# Side-chain replacements in a minibinder against a cyclic nucleotide-binding domain-containing protein

The target is a cyclic nucleotide-binding domain-containing protein from a Myxococcales bacterium, and the sequence used may represent a single domain.

Target sequence: MLSTVEKVLFLKTVDLFSAIPGSDLTHIAGVTEEEDLLDGDQFIQQGETGDSLFLIVEGEVEIKVGGTAVATLGERQVVGEMSILDSETRSADCFAKGPTTLLKLRKGEFDDIMAEKPEIARGILKVLTGRLRKKNAEVSQD

Starting minibinder, 63 residues: MLPSTEEVEEALFEVIDKFVAHEESLTLEDLDKIEKKILSKNYSPENRERIQRFFKFYRRLLR

This is the structural model for those sequences.
């Protein structure tokens, strides 16, 4: 069980929150919920309405589209943010790969953060552009 | 008089504010020195464990 101080420290290492001052991270930490998963636990189902995003504190997450594994995400990465940002349904199934600890942030709390801390837009851009660069690199290697 | 839980948490927040918020890179050696200095005082067993957990977690994030 992470303390508030440990959550704040972790949040500072996540690209999504990298532009948010440490003094504001205490509130964000307070509205996150810790979830502990076992290997194979599903926490995002393709096609469902997304109500939360997740931050990987420890462990790994496997992403599957139509049953096919397409990516593995690790510590300090964000999962499930796209359906929160664009209001579309979940685009993939997500499973814990090994024992995994997540911090859950509900859409309503995230929307409040965006309204109060516009600097989070730089963190959102950093996450999205990083993913786009990774995808471009994978296509180029073909 | 042993430091309260609140005083311990304030000290740990100061570590975060000083080094993370100012974008300074800390080495594992830097963390060892900071932890040793903080633990040079006497604490309740619970608060000593809280401090040790924080620095163990911080070291993990730096790897």
């Amino acid at each position: 069980m992470l303390s508030t101080v440990e959550k704040v420290l972790f949040l500072k290492t996540v690209d999504l929150f990298s532009a948010i001052p440490g003094s504001d991270l205490t509130h964000i930490a307070g509205v996150t919920e810790e979830e502990d998963l076992l290997d194979g636990d599903q926490f995002i189902q393709q096609g469902e309405t997304g109500d939360s995003l997740f931050l990987i504190v420890e462990g790994e997450v496997e992403i599957k589209v139509g049953g096919t594994a397409v990516a593995t995400l690790g510590e300090r990465q964000v999962v499930g943010e796209m359906s929160i940002l664009d209001s579309e349904t979940r685009s993939a199934d997500c499973f814990a790969k090994g024992p995994t600890t997540l911090l859950k942030l509900r859409k309503g709390e995230f929307d409040d953060i965006m309204a109060e801390k516009p600097e989070i837009a730089r963190g959102i851009l950093k996450v999205l552009t990083g993913r786009l660069r990774k995808k471009n690199a994978e296509v180029s290697q073909d | 008089m042993l430091p309260s839980t609140e005083e311990v948490e304030e000290a740990l927040f100061e570590v975060i504010d000083k080094f993370v918020a100012h974008e300074e890179s800390l080495t594992l050696e830097d963390l060892d020195k900071i932890e040793k200095k903080i633990l040079s005082k006497n604490y309740s067993p619970e608060n000593r464990e809280r401090i040790q957990r924080f620095f163990k977690f911080y070291r993990r994030l730096l790897r």

The site centres on the target's N-terminal helix, where V5, V8, L9 and F10 form a hydrophobic surface bordered by charged E6 and K12. The binder meets it with its first and third helices. All structures and binding outcomes described here are computed, not measured. Each variant is compared with the reference, the best design up to that point.

## I16Y and F57K

Together, I16Y and F57K lower predicted affinity. Binder F57, in the third helix, lies against target L2, E6, F10 and V57; lysine exchanges this packing for a hydrogen bond to the V57 backbone. In the first helix, position 16 trades target V5 and L9 for V8, and the binder shifts. Lost hydrophobic burial is a plausible cause, though either replacement could be responsible.

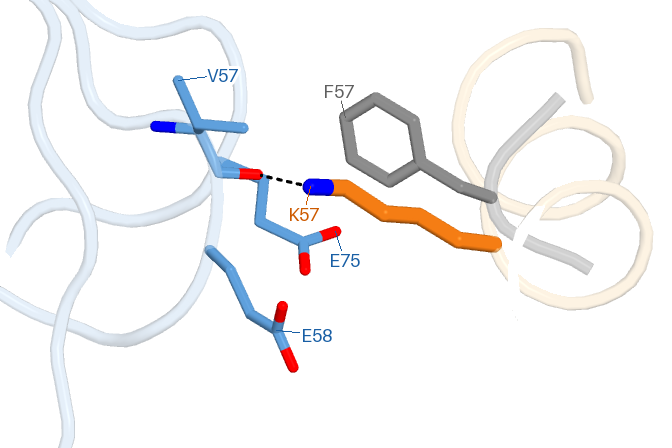
F57K near target V57, E58 and E75, with the old binder overlaid on the new pose, the old side chain gray, the new orange and target residues blue. The close-ups each come from a single predicted structure, whose polar contacts are dashed; only those that persist from model to model count as bonds in the text.

## Y58Q and L61I

The variant with Y58Q and L61I is expected to be a much weaker binder. Both original third-helix residues rest on target L9, and L61 also reaches target F10. The variant cannot be placed reliably, but polar glutamine and β-branched isoleucine may cover this nonpolar patch poorly.

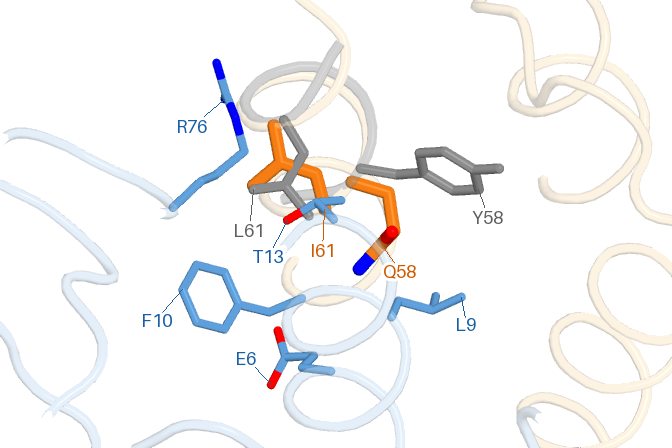
L61I and Y58Q with target E6, L9, F10, T13 and R76.

## I16E and R53L

Predicted affinity falls sharply with I16E and R53L. Binder I16 covers target V5 and L9, while binder R53 hydrogen-bonds to the target's M1 backbone and forms a salt bridge with its E6. No dependable complex emerges, perhaps because glutamate brings charge to a hydrophobic surface and leucine can make neither polar interaction.

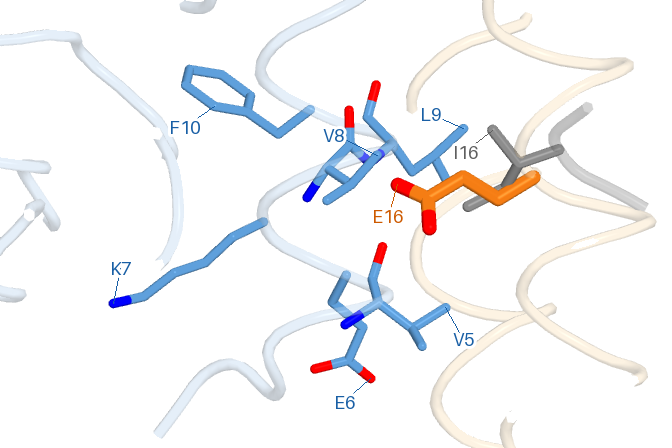
I16E overlaid on the earlier pose, near target V5, V8 and L9.

## V20A and Y58F

The pair V20A and Y58F is predicted to improve binding. In the binder's loop, V20 rests against target K12, which alanine only grazes. Binder F58 keeps tyrosine's contact with target L9, and a ring without a hydroxyl may suit that nonpolar neighbour better, although the two effects are not separated. Both replacements enter the reference.

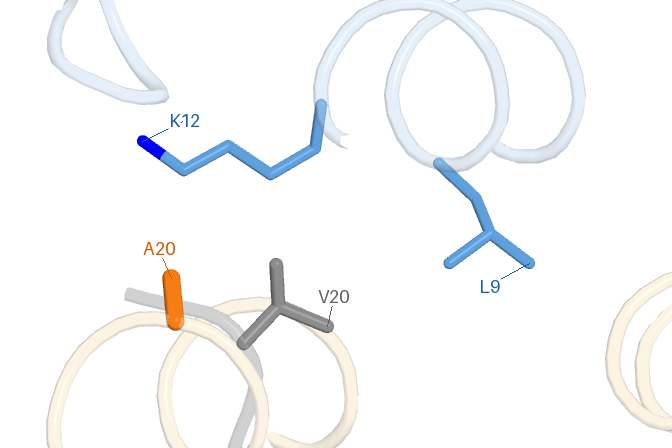
V20A beside target L9 and K12.

## E23V and F58Y

With E23V and F58Y, predicted affinity falls. Binder loop position 23 makes no lasting target contact as either residue, and position 58 still meets target L9. The contacts leave the decline unexplained, though it is consistent with a penalty for the restored hydroxyl.

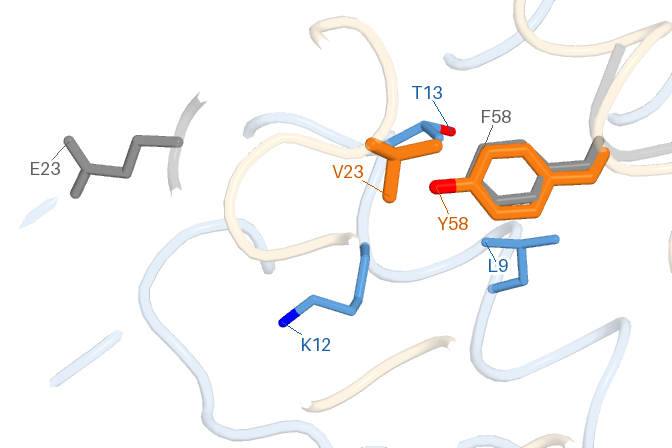
F58Y and E23V with target L9, K12 and T13.

## R53Y and F58W

Combining R53Y with F58W is predicted to impair binding severely. Binder Y53 merely brushes target E6, losing arginine's salt bridge and its hydrogen bond to target M1. Tryptophan stays on target L9, and binder D17 gains a hydrogen bond to the target's G22 backbone. The missing arginine interactions could explain the result, but tryptophan's bulk may contribute.

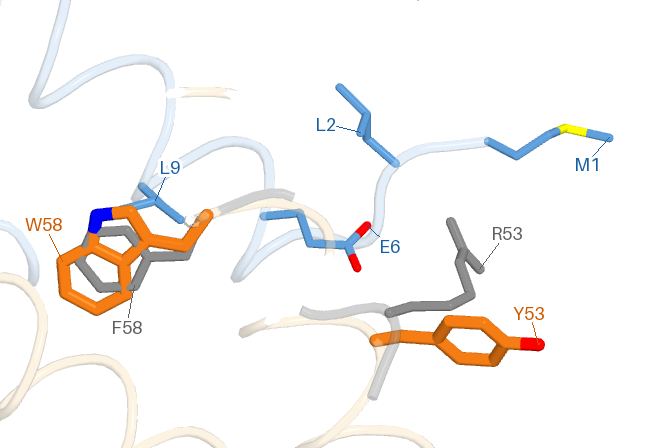
R53Y and F58W with target M1, L2, E6 and L9.

## A20E

A20E leaves predicted affinity essentially unchanged. Where alanine scarcely reaches target K12, glutamate lies against it and forms a salt bridge. The cost of desolvating the charges may cancel their attraction. The reference keeps alanine.

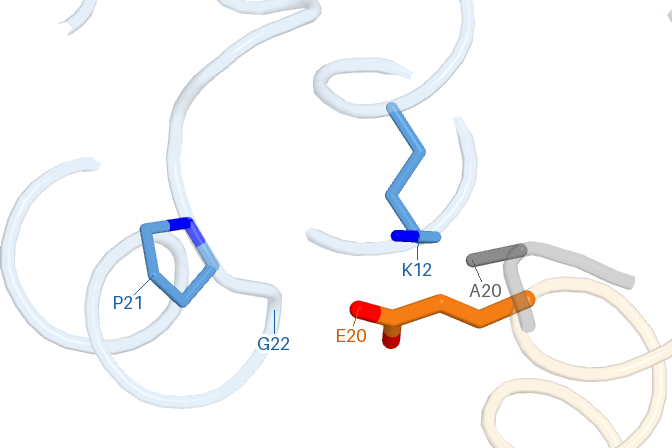
A20E near target K12, P21 and G22.

## E23I

Predicted affinity rises with E23I alone. Glutamate at this loop position has no stable partner on the target, whereas isoleucine settles against target T13 and R76, probably using their nonpolar portions. Binder I16 also gains contact with target K12, and binder F57 with target L9. The replacement is carried forward.

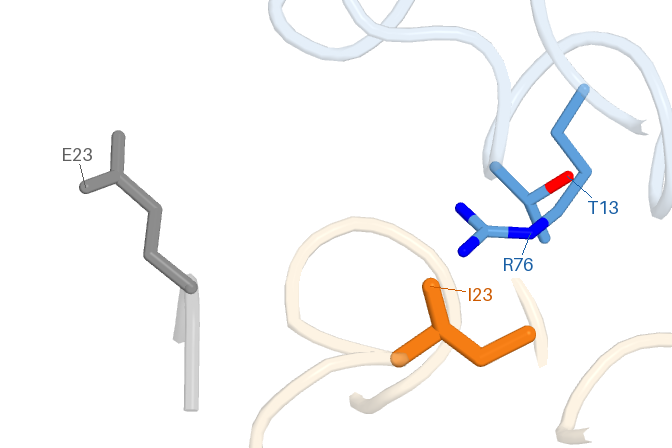
E23I with target T13 and R76, the old binder overlaid on the new pose.

## A20L and R63F

A20L with R63F is expected to give a far weaker binder. Leucine contacts target K12, as alanine does in the current reference, but phenylalanine at the binder's C-terminus forfeits a salt bridge with target E75. Binder I23 also disengages from target T13 and R76. Either loss could underlie the decline.

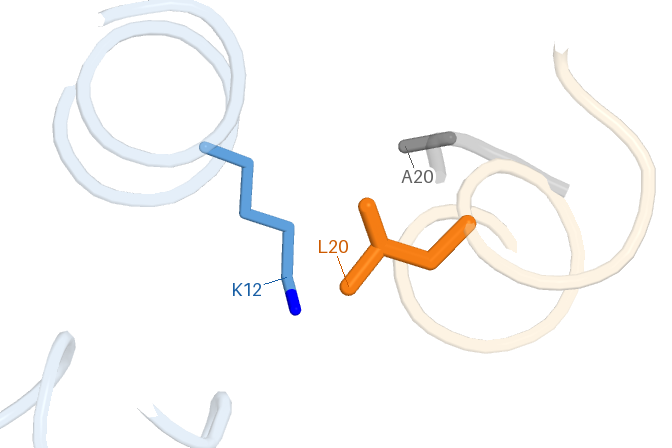
A20L beside target K12, the old binder overlaid on the new pose.

## L12F and F57Y

L12F and F57Y together cause a large fall in predicted affinity. In the reference, binder L12 touches target V5, and binder F57 sits among target L2, E6, L9, F10 and V57. The variant's placement is too uncertain to assign contacts. Extra bulk at 12, or a hydroxyl in the largely hydrophobic surroundings of 57, may be poorly tolerated.

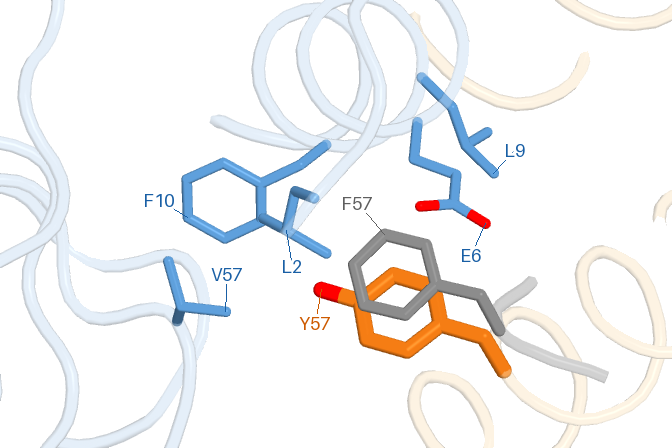
F57Y overlaid on the earlier pose, among target L2, E6, L9, F10 and V57.

## F13L and F19Y

The variant carrying F13L and F19Y, both in the first helix, is expected to be a stronger binder. Position 13 keeps target V8 and exchanges V5 for G22, while position 19 has no persistent target contact before or after. Binder D17 gains a salt bridge with target K12, although binder I23 loses target R76. The smaller leucine may let the helix seat better, but its contribution is not isolated. Both replacements join the reference.

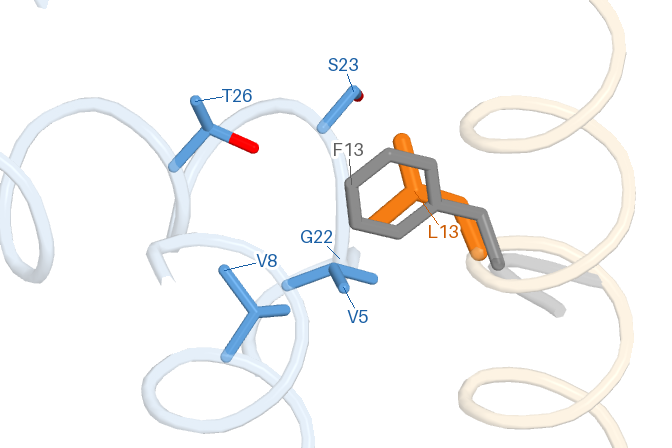
F13L with target V5, V8, G22, S23 and T26.

## S25G and K56R

Predicted binding holds about level with S25G and K56R. Neither binder position, 25 in the loop or 56 in the third helix, engages the target consistently in either form, which probably explains the indifference. The reference stands.

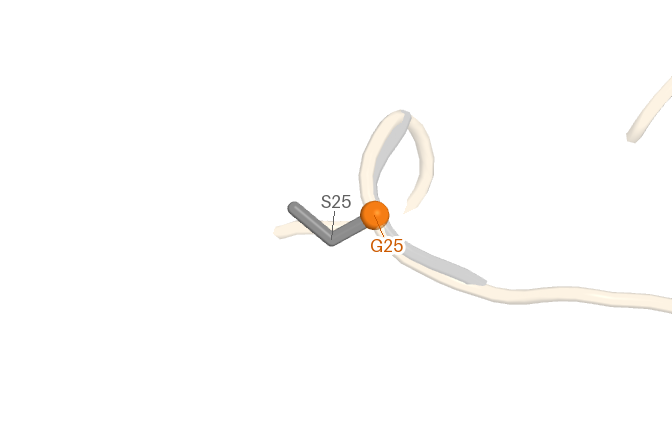
S25G, with no target residue near enough to draw.

## A21R and F58Y

A21R and F58Y are jointly predicted to impair binding greatly. Binder A21 skims target K12 and S18, whereas arginine finds no regular contact; position 58 remains on target L9. Binder D17 loses its salt bridge to target K12, and binder R53 its packing against target E6. A positive charge near K12 may be unfavourable, as may the returning hydroxyl.

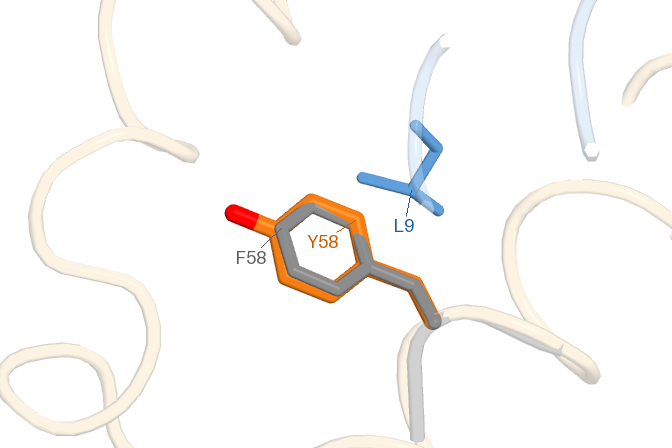
F58Y beside target L9.

## L12V and F58W

Predicted affinity declines with L12V and F58W. The two positions keep their respective partners, target V5 and L9. The binder gains packing around target V5 and E6, but its L13 leaves target G22 and its D17 no longer pairs with target K12. The altered side-chain sizes may redistribute contact unfavourably.

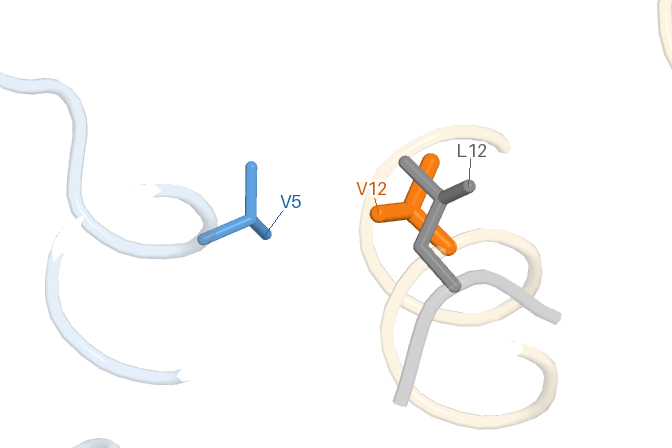
L12V beside target V5.

## F57V and F58L

With F57V and F58L, the design is expected to bind much more weakly. Binder F57 spans target L2, E6, L9, F10 and V57, and binder F58 adds cover over L9. No trustworthy arrangement is found for the variant, suggesting that smaller aliphatic side chains cannot fill the space of both rings.

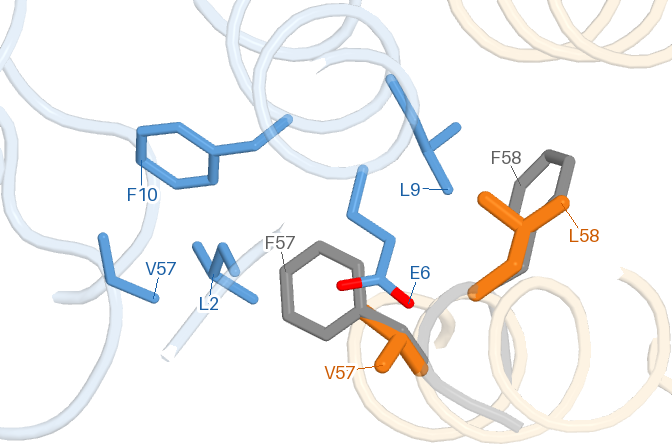
F57V and F58L overlaid on the earlier pose, with target L2, E6, L9, F10 and V57.

## K41R

K41R makes no appreciable difference to predicted affinity. The replacement conserves charge in a binder loop, and neither side chain maintains contact with the target. The reference retains lysine.

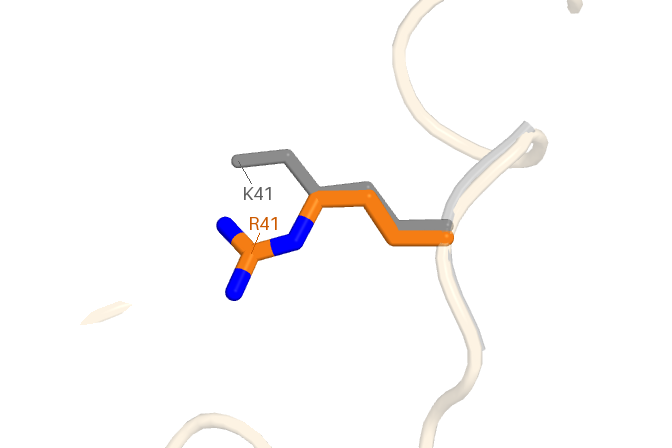
K41R, with no target residue close enough to show.

## The design with F13L, F19Y, V20A, E23I and Y58F

The best design overall carries these five replacements and has a confidently modelled interface. Its predicted affinity is far above that of the starting minibinder.

Final sequence: MLPSTEEVEEALLEVIDKYAAHIESLTLEDLDKIEKKILSKNYSPENRERIQRFFKFFRRLLR

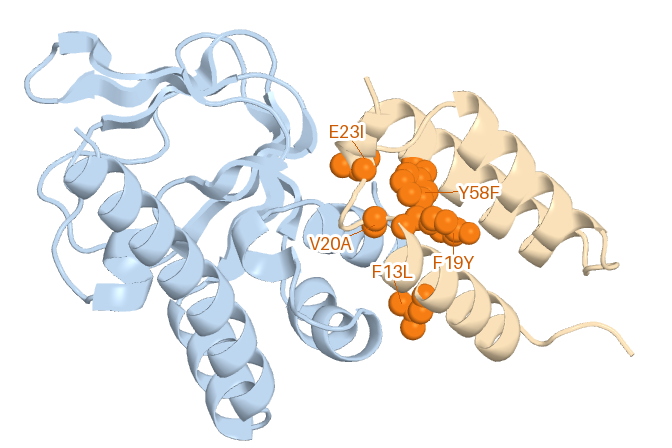
The final complex, with the target pale blue, the binder pale orange and side chains that differ from the start as orange spheres.

The predictions favour hydrophobic cover over target V5, V8, L9 and F10. The binder supplies it through aliphatic L12, L13 and I16 in its first helix, and F54, F57, F58 and L61 in its third, with F57 reaching most widely. In the loop, A20 suffices against target K12, and isoleucine at 23 extends the interface to target T13, the only gain traced to a single replacement.

At the rim, the predictions favour complementary charges: binder R53 with target E6, D17 with target K12, and E24 with target R76. R53 and D17 also hydrogen-bond to the target backbone, at M1 and G22 respectively. An added salt bridge need not help, as A20E illustrates.

The predictions disfavour variants that put charge at binder positions 16 or 57, depart from phenylalanine at 57 or 58, resize L12, remove arginine from 53 or 63, or introduce it at 21. Each of these cautions rests on paired replacements, so the individual penalties remain inferences.